Mutating a nanobody against an MmcQ/YjbR family DNA-binding protein

The target, an MmcQ/YjbR family DNA-binding protein from Actinomycetospora: MATIEDVLSLGSSLERSYPVHVRRCLKFRVGQIVYVAFSLDETVMGFAFPKEERAALVAAQPDRFRLPRASELRFHWVEADLATLDPVEAREFVVDAWRMVVPKKLTRAYDLAHPHGPG

The starting nanobody, numbered sequentially along its chain: QVQLQESGGGLVQAGGSLRLSCTTSGLTFRIDVVSWFRQAPGEEREFVGAINKEDGDTDYADSVKGRFTISRDNAKNTFYLQMNSLKTEDTAVYYCAAGRSEVVRLEKYYSYWGQGTQVTVSS

A model of the two together, with the target as the first chain:
Amino acid sequence: MATIEDVLSLGSSLERSYPVHVRRCLKFRVGQIVYVAFSLDETVMGFAFPKEERAALVAAQPDRFRLPRASELRFHWVEADLATLDPVEAREFVVDAWRMVVPKKLTRAYDLAHPHGPG
Amino acid sequence: QVQLQESGGGLVQAGGSLRLSCTTSGLTFRIDVVSWFRQAPGEEREFVGAINKEDGDTDYADSVKGRFTISRDNAKNTFYLQMNSLKTEDTAVYYCAAGRSEVVRLEKYYSYWGQGTQVTVSS
């Protein structure tokens, strides 16, 4: 089962990524774009995810993933209960989300350096 | 989270043809490249060919150039390996693999693998 501690160093170290608190909730940003956000109690991780594929993900695994609130449905975004993820899985979603907000040259460099993923 | 399933393997005479299929499912947005590798008994797994999902560019090992063709069917999330002019040396378990890296020939850059399908070429 994953916790915020399993992804915090990754969100701080990915190229152009930095952590920030907005209304006491932790977020990972690239520039002004939030690509990961945590609930106040740190049990839910929201992250950038292709909106064309999220309905299928939620339908297949509704105990693990859910659609964002109505105001966020227009964005590439999905939510997960961290406790239902293993730490490797959680880190993979963070990197997937980061890939959506940086240029391809950075993702290519990352993939060359990390043939086994974020670990 | 990405599943690959090979099919189409079997027994074929030298000079014959066979088409393998690789159906992808799950988090398929993670796939930028699909490739085929093969492993004969007692040998290391070797690269056969790859296709870029976005632009369709292909790359082939020298040993199969002109005989094997990789293609895709976007509607079915399926990739094909068409094998023509088969030789006994092509006998192997064939695996499809998927990954993100532009380094298409090295198996370490592929995160997702099928279980493999046996191809046996008899003389």

All structures here are modelled, and all effects on binding are computed estimates that no experiment has tested.

1. Q: How is p.Ser111Lys, in the binder's CDR3, predicted to affect complex formation? A: It is predicted to favour it. Serine makes no lasting contact, whereas the longer, positive lysine forms a salt bridge with target Glu92 and rests against target His116. Binder Lys108 also gains a backbone hydrogen bond with His116. These gains seem to outweigh the loss of binder Leu27's contact with target Phe49 and binder Tyr109's hydrogen bond to the target Leu112 backbone. This mutant becomes the parent sequence.

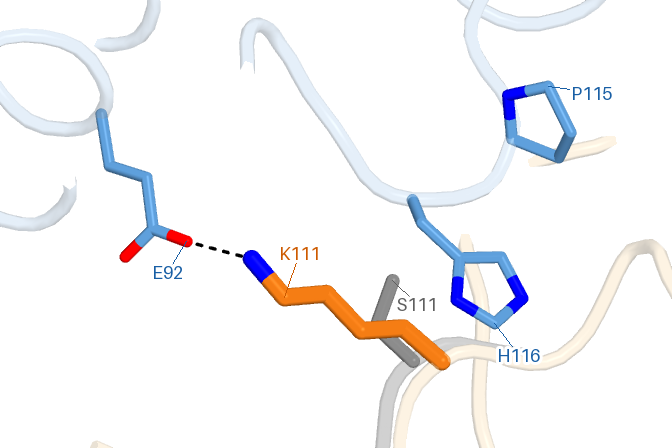
Close-up of p.Ser111Lys, with the old side chain in gray, the new one in orange and target Glu92, Pro115 and His116 in blue. Dashes in these pictures mark polar contacts in a single prediction; the description keeps to bonds found in a majority of the models.

2. Q: Does p.Lys108Arg, in CDR3, weaken or strengthen predicted binding? A: Neither; it holds about steady. Both residues make the backbone hydrogen bond with target His116, an interaction that probably depends little on which positive side chain is present. The parent sequence keeps Lys108.

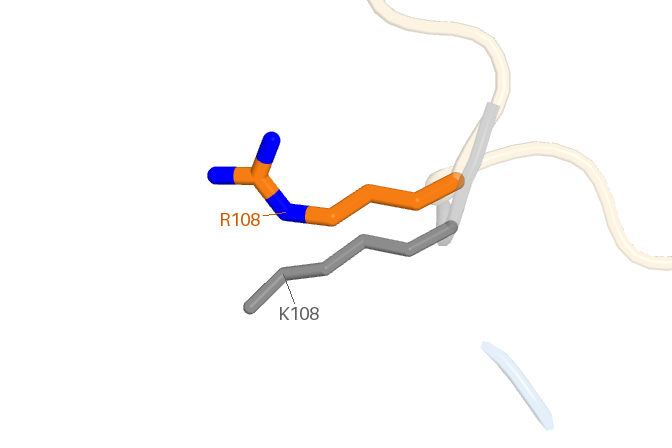
Close-up of p.Lys108Arg, with no target residue near enough to be drawn.

3. Q: I'm deciding whether to order the CDR3 mutant p.Tyr110Ile. Is it expected to bind better or worse than the parent sequence? A: Worse; predicted binding drops. Tyrosine only grazes target His116, and isoleucine makes no steady contact. Binder Lys108 and Lys111 both lose their hold on His116, and binder Arg100 loses its packing against target Asp111. New contacts, from binder Phe29 to target Glu53 and binder Val103 to target Leu112, do not compensate. The ring may help position its neighbours, and Tyr110 stays.

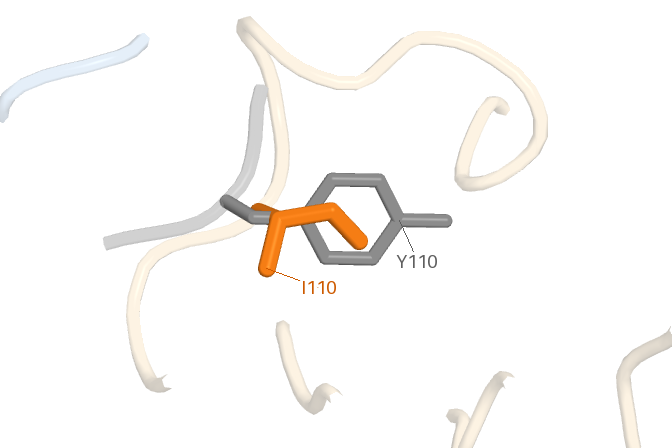
Close-up of p.Tyr110Ile, with no target residue near enough to be drawn.

4. Q: If we make p.Lys111Arg, do we lose predicted affinity? A: Yes, it falls. Like lysine, arginine pairs with target Glu92 and lies against target His116, and binder Arg30 even adds packing against target Asp96. The contacts do not explain the decline, but positive charge alone does not make these residues interchangeable. Lys111 is retained.

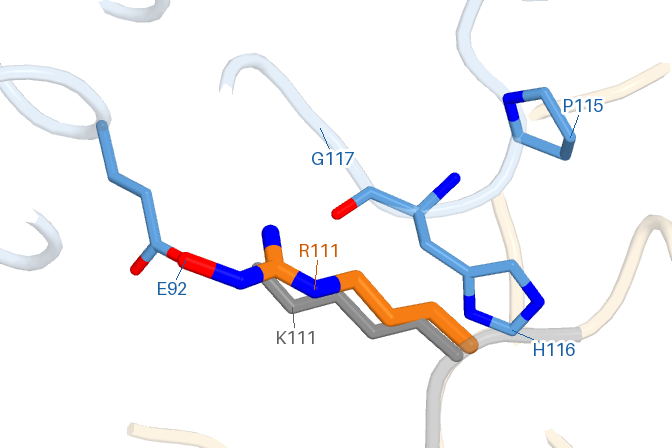
Close-up of p.Lys111Arg with target Glu92, Pro115, His116 and Gly117.

5. Q: What outcome is predicted for complex formation with p.Tyr110Lys? A: It is predicted to be strongly disfavoured. Tyrosine's light touch on target His116 gives way to a mutant that cannot be placed reliably on the target. Since isoleucine also fares poorly, the aromatic ring may support the shape of CDR3. The parent sequence is unchanged.

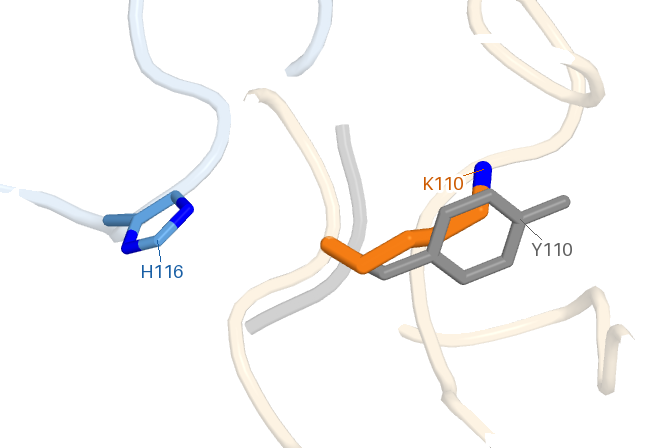
Close-up of p.Tyr110Lys with target His116, the mutant laid onto the earlier design's pose.

6. Q: Does p.Ser101Tyr, in CDR3, weaken or strengthen modelled binding? A: It weakens it. Serine just brushes target Leu112, while the much larger tyrosine leans against target Arg108, and binder Tyr109 loses contact with Leu112. An aromatic ring can pair well with arginine, but here its bulk may shift the loop unhelpfully. Ser101 stays.

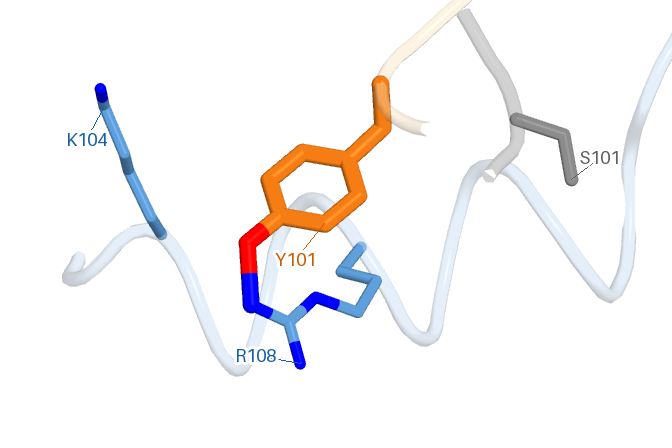
Close-up of p.Ser101Tyr with target Lys104 and Arg108, the old binder laid onto the new pose.

7. Q: Suppose I order the CDR3 mutant p.Tyr109His. Should I expect better or worse binding than from the parent sequence? A: Better; predicted binding improves. Tyrosine touches target Leu112 and Pro115, while the smaller histidine keeps only Pro115. Target Asp96 gains packing from binder Arg30 but loses its salt bridge with binder Arg100. These exchanges offer no clear explanation for the improvement. His109 joins Lys111 in the new parent sequence.

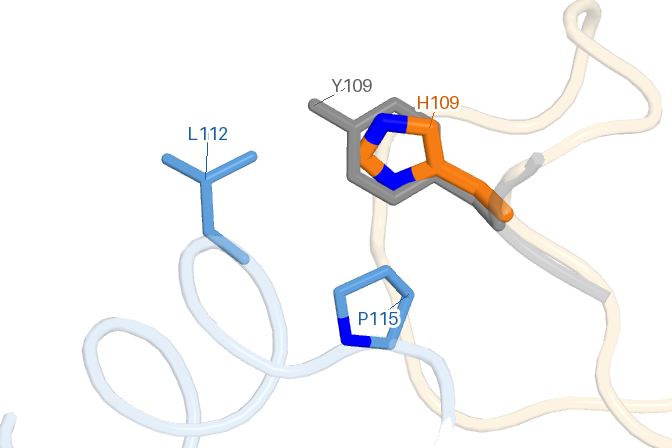
Close-up of p.Tyr109His with target Leu112 and Pro115.

8. Q: Does making p.Arg100Ile, in CDR3, cost us predicted affinity? A: Yes, it falls sharply. Arginine lies against target Arg99 and Asp111, both helical residues, despite sharing a positive charge with Arg99. Isoleucine removes that possible repulsion, yet the mutant has no dependable modelled position on the target. A short, branched hydrocarbon seems a poor match for this charged surface. Arg100 remains.

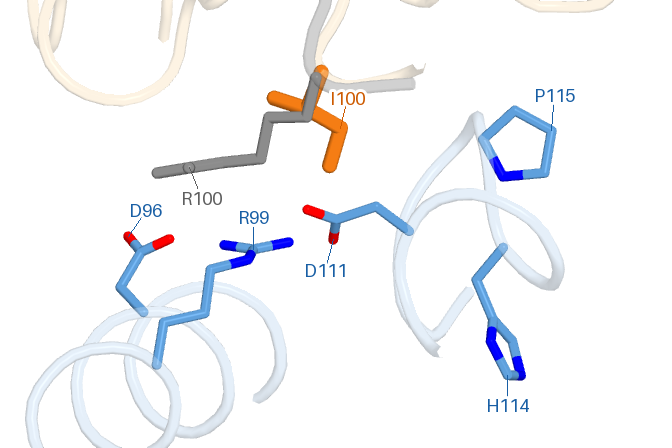
Close-up of p.Arg100Ile with target Asp96, Arg99, Asp111, His114 and Pro115.

9. Q: How is complex formation predicted to respond to p.Arg100Tyr? A: It is predicted to be heavily disfavoured. Tyrosine preserves the packing against target Arg99 and Asp111 without the like-charge pairing, and binder Gln1 gains a hydrogen bond to target Glu89. Filling the space is apparently not enough; arginine's charge may matter with target Asp96 and Asp111 nearby. The mutation is dropped.

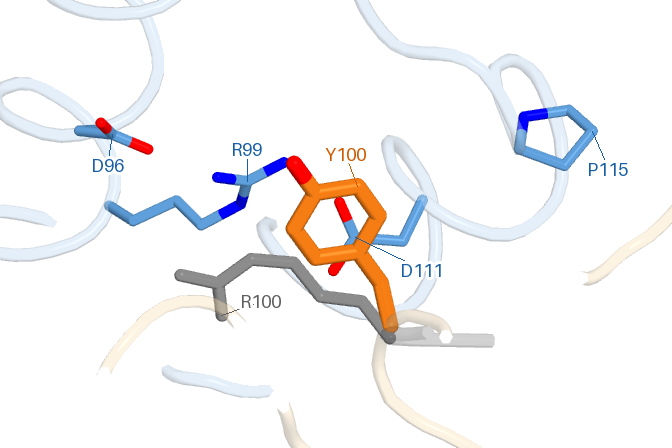
Close-up of p.Arg100Tyr with target Asp96, Arg99, Asp111 and Pro115.

10. Q: Is p.His109Met predicted to weaken or strengthen binding? A: Neither; it is about level. Flexible methionine keeps histidine's contact with target Pro115 and also reaches target Leu112, while binder Arg100 recovers its salt bridge with target Asp96. Tyr109 came with those same contacts and fared worse than histidine, so they do not by themselves decide the outcome. The parent sequence keeps His109.

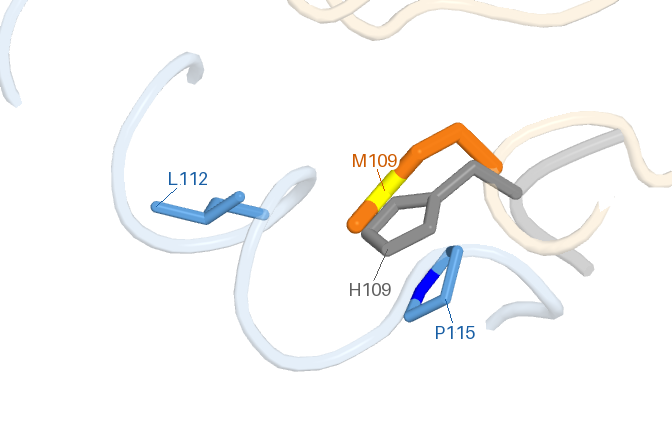
Close-up of p.His109Met with target Leu112 and Pro115.

11. Q: I'm weighing an order for p.Arg100Ser. Is it expected to bind better or worse than the parent sequence? A: Far worse; predicted binding drops steeply. Arginine's contacts with target Arg99 and Asp111 give way to an uncertain complex. Serine is polar but has neither arginine's reach nor its charge. Isoleucine and tyrosine are also uncharged, which suggests that this position needs a long, positive side chain. Arg100 stays.

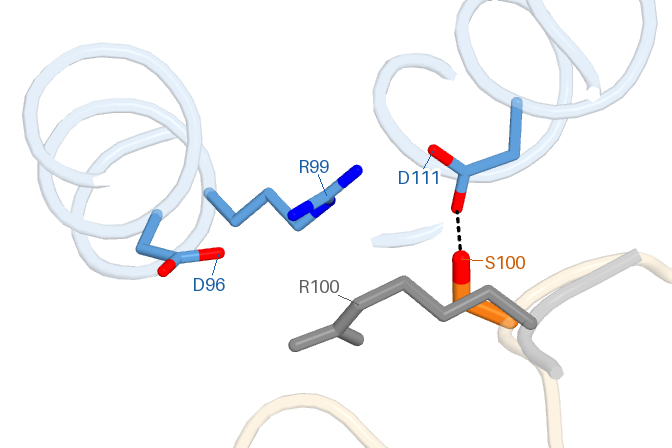
Close-up of p.Arg100Ser with target Asp96, Arg99 and Asp111.

12. Q: If we make p.Arg30Tyr, in CDR1, is affinity expected to suffer? A: Yes, predicted affinity falls a long way. Arginine forms salt bridges with target Glu92 and Asp96, about a helical turn apart, and also presses against Asp96. With tyrosine, no trustworthy arrangement of the complex emerges, plausibly because a neutral ring cannot balance this acidic patch. Arg30 is retained.

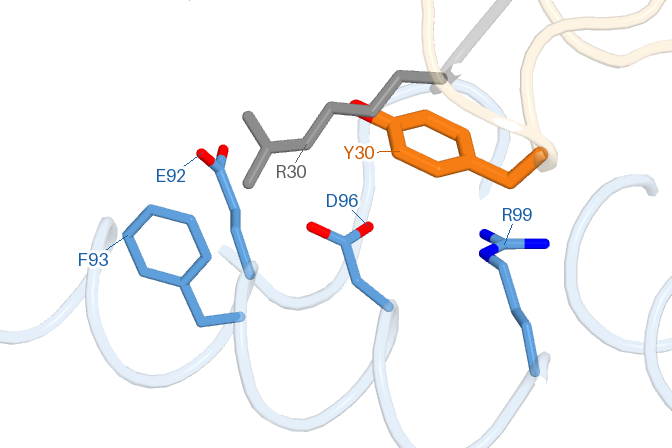
Close-up of p.Arg30Tyr with target Glu92, Phe93, Asp96 and Arg99, the mutant laid onto the earlier design's pose.

13. Q: What is the predicted effect of p.Thr28Pro, in CDR1, on complex formation? A: Complex formation is predicted to be strongly disfavoured. Threonine has only a glancing contact with target Glu53, yet the proline mutant finds no reliable placement. That contact hardly explains so large an effect; threonine may instead help shape the loop carrying binder Phe29 and Arg30. The parent sequence stands.

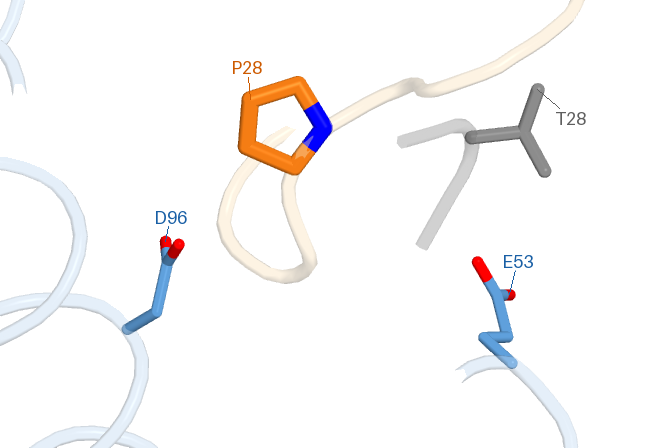
Close-up of p.Thr28Pro with target Glu53 and Asp96, the mutant laid onto the earlier design's pose.

14. Q: Does p.Phe29Leu, in CDR1, weaken or strengthen computed binding? A: It weakens it greatly. Phenylalanine nestles among target Phe49, Pro50, Glu53 and Asp96, whereas leucine reaches only Phe49 and Glu53. Both are hydrophobic, so the broad, flat ring is probably what lets phenylalanine span this site. Phe29 stays.

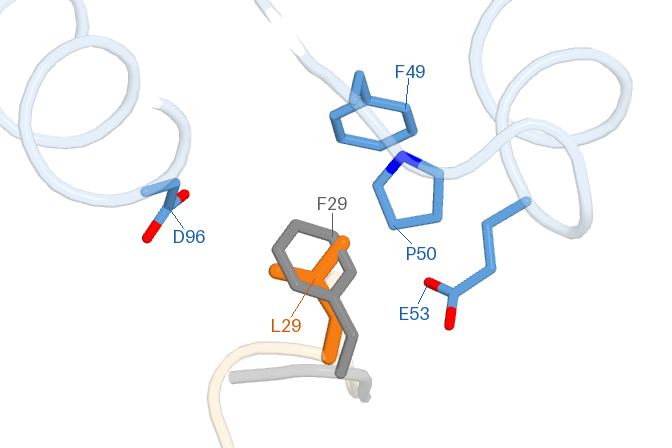
Close-up of p.Phe29Leu with target Phe49, Pro50, Glu53 and Asp96.

15. Q: Before I order p.Thr28Asn, is it predicted to bind better or worse than the parent sequence? A: Much worse; predicted binding drops. Threonine's faint contact with target Glu53 again gives way to a complex that cannot be modelled with confidence. Asparagine lacks proline's backbone restrictions, so rigidity cannot account for both results. Threonine's small, branched, hydroxyl-bearing side chain may suit the loop, though the contacts do not show how. Thr28 remains.

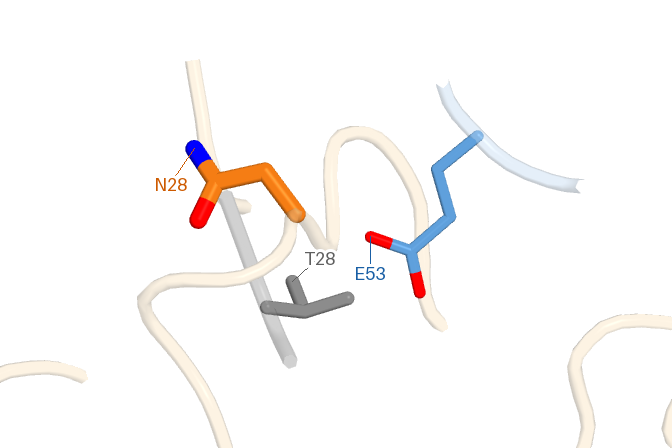
Close-up of p.Thr28Asn with target Glu53.

16. Q: Would we lose modelled affinity by making p.Arg30Ser? A: Yes, a great deal. Serine is too short and lacks the charge to reproduce arginine's salt bridges with target Glu92 and Asp96, and the mutant's position on the target is uncertain. Large and small neutral replacements fare similarly, which points to charge pairing as the likely requirement. The parent sequence keeps Arg30.

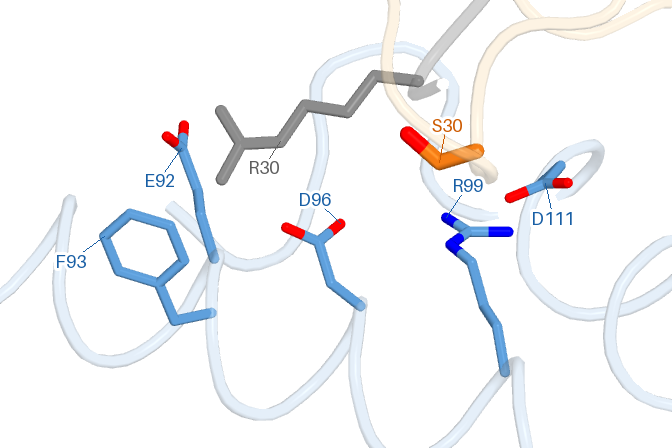
Close-up of p.Arg30Ser with target Glu92, Phe93, Asp96, Arg99 and Asp111, the mutant laid onto the earlier design's pose.

17. Q: How is p.Asp32Lys, in CDR1, predicted to affect complex formation? A: It is predicted to favour it. Aspartate places a negative charge close to target Asp111. Lysine makes no persistent contact itself, but that like-charge pairing disappears and binder Arg100 gains a salt bridge with Asp111. The benefit probably comes from relieved repulsion and this neighbouring bridge. The mutation is carried forward.

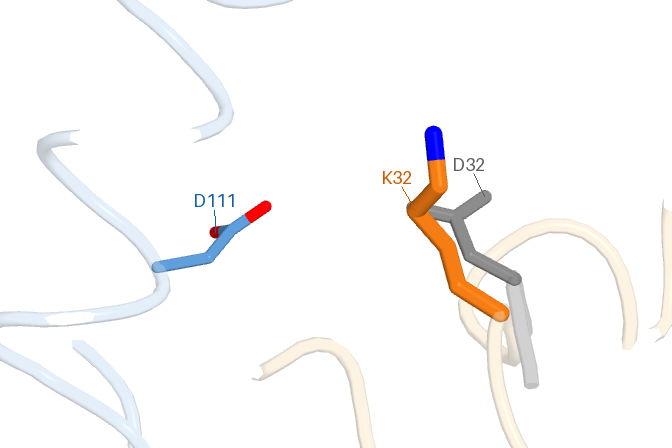
Close-up of p.Asp32Lys with target Asp111.

The best design combines p.Ser111Lys, p.Tyr109His and p.Asp32Lys. It has a confidently modelled interface and is predicted to bind far better than the starting nanobody.

Its sequence: QVQLQESGGGLVQAGGSLRLSCTTSGLTFRIKVVSWFRQAPGEEREFVGAINKEDGDTDYADSVKGRFTISRDNAKNTFYLQMNSLKTEDTAVYYCAAGRSEVVRLEKHYKYWGQGTQVTVSS

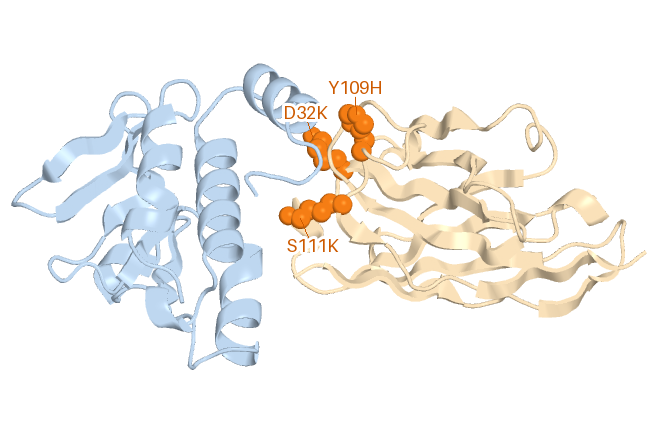
The whole final complex, with the target in pale blue, the binder in pale orange and the side chains that differ from the start as orange spheres.

The predictions favour a binder that brings positive charge to the target's acidic helical surface: Arg30 for target Glu92 and Asp96, Arg100 for target Asp111, and lysine rather than arginine at binder position 111 for target Glu92 and His116. They also favour an aromatic ring at binder position 29, against target Phe49, Glu53 and Asp96. Binder Leu27 contacts target Phe49 and Phe93, and binder Glu102 pairs with target Arg108, though neither binder position was varied. Along the target's Pro115 and His116 loop, histidine or methionine suits binder position 109, and lysine or arginine suits position 108.

The predictions argue against neutral replacements for binder Arg30 or Arg100, leucine in place of Phe29, a bulky tyrosine at binder position 101, and an acidic residue at binder position 32, near target Asp111. They also favour keeping binder Thr28 and Tyr110, which make little contact with the target yet tolerate none of the replacements tried.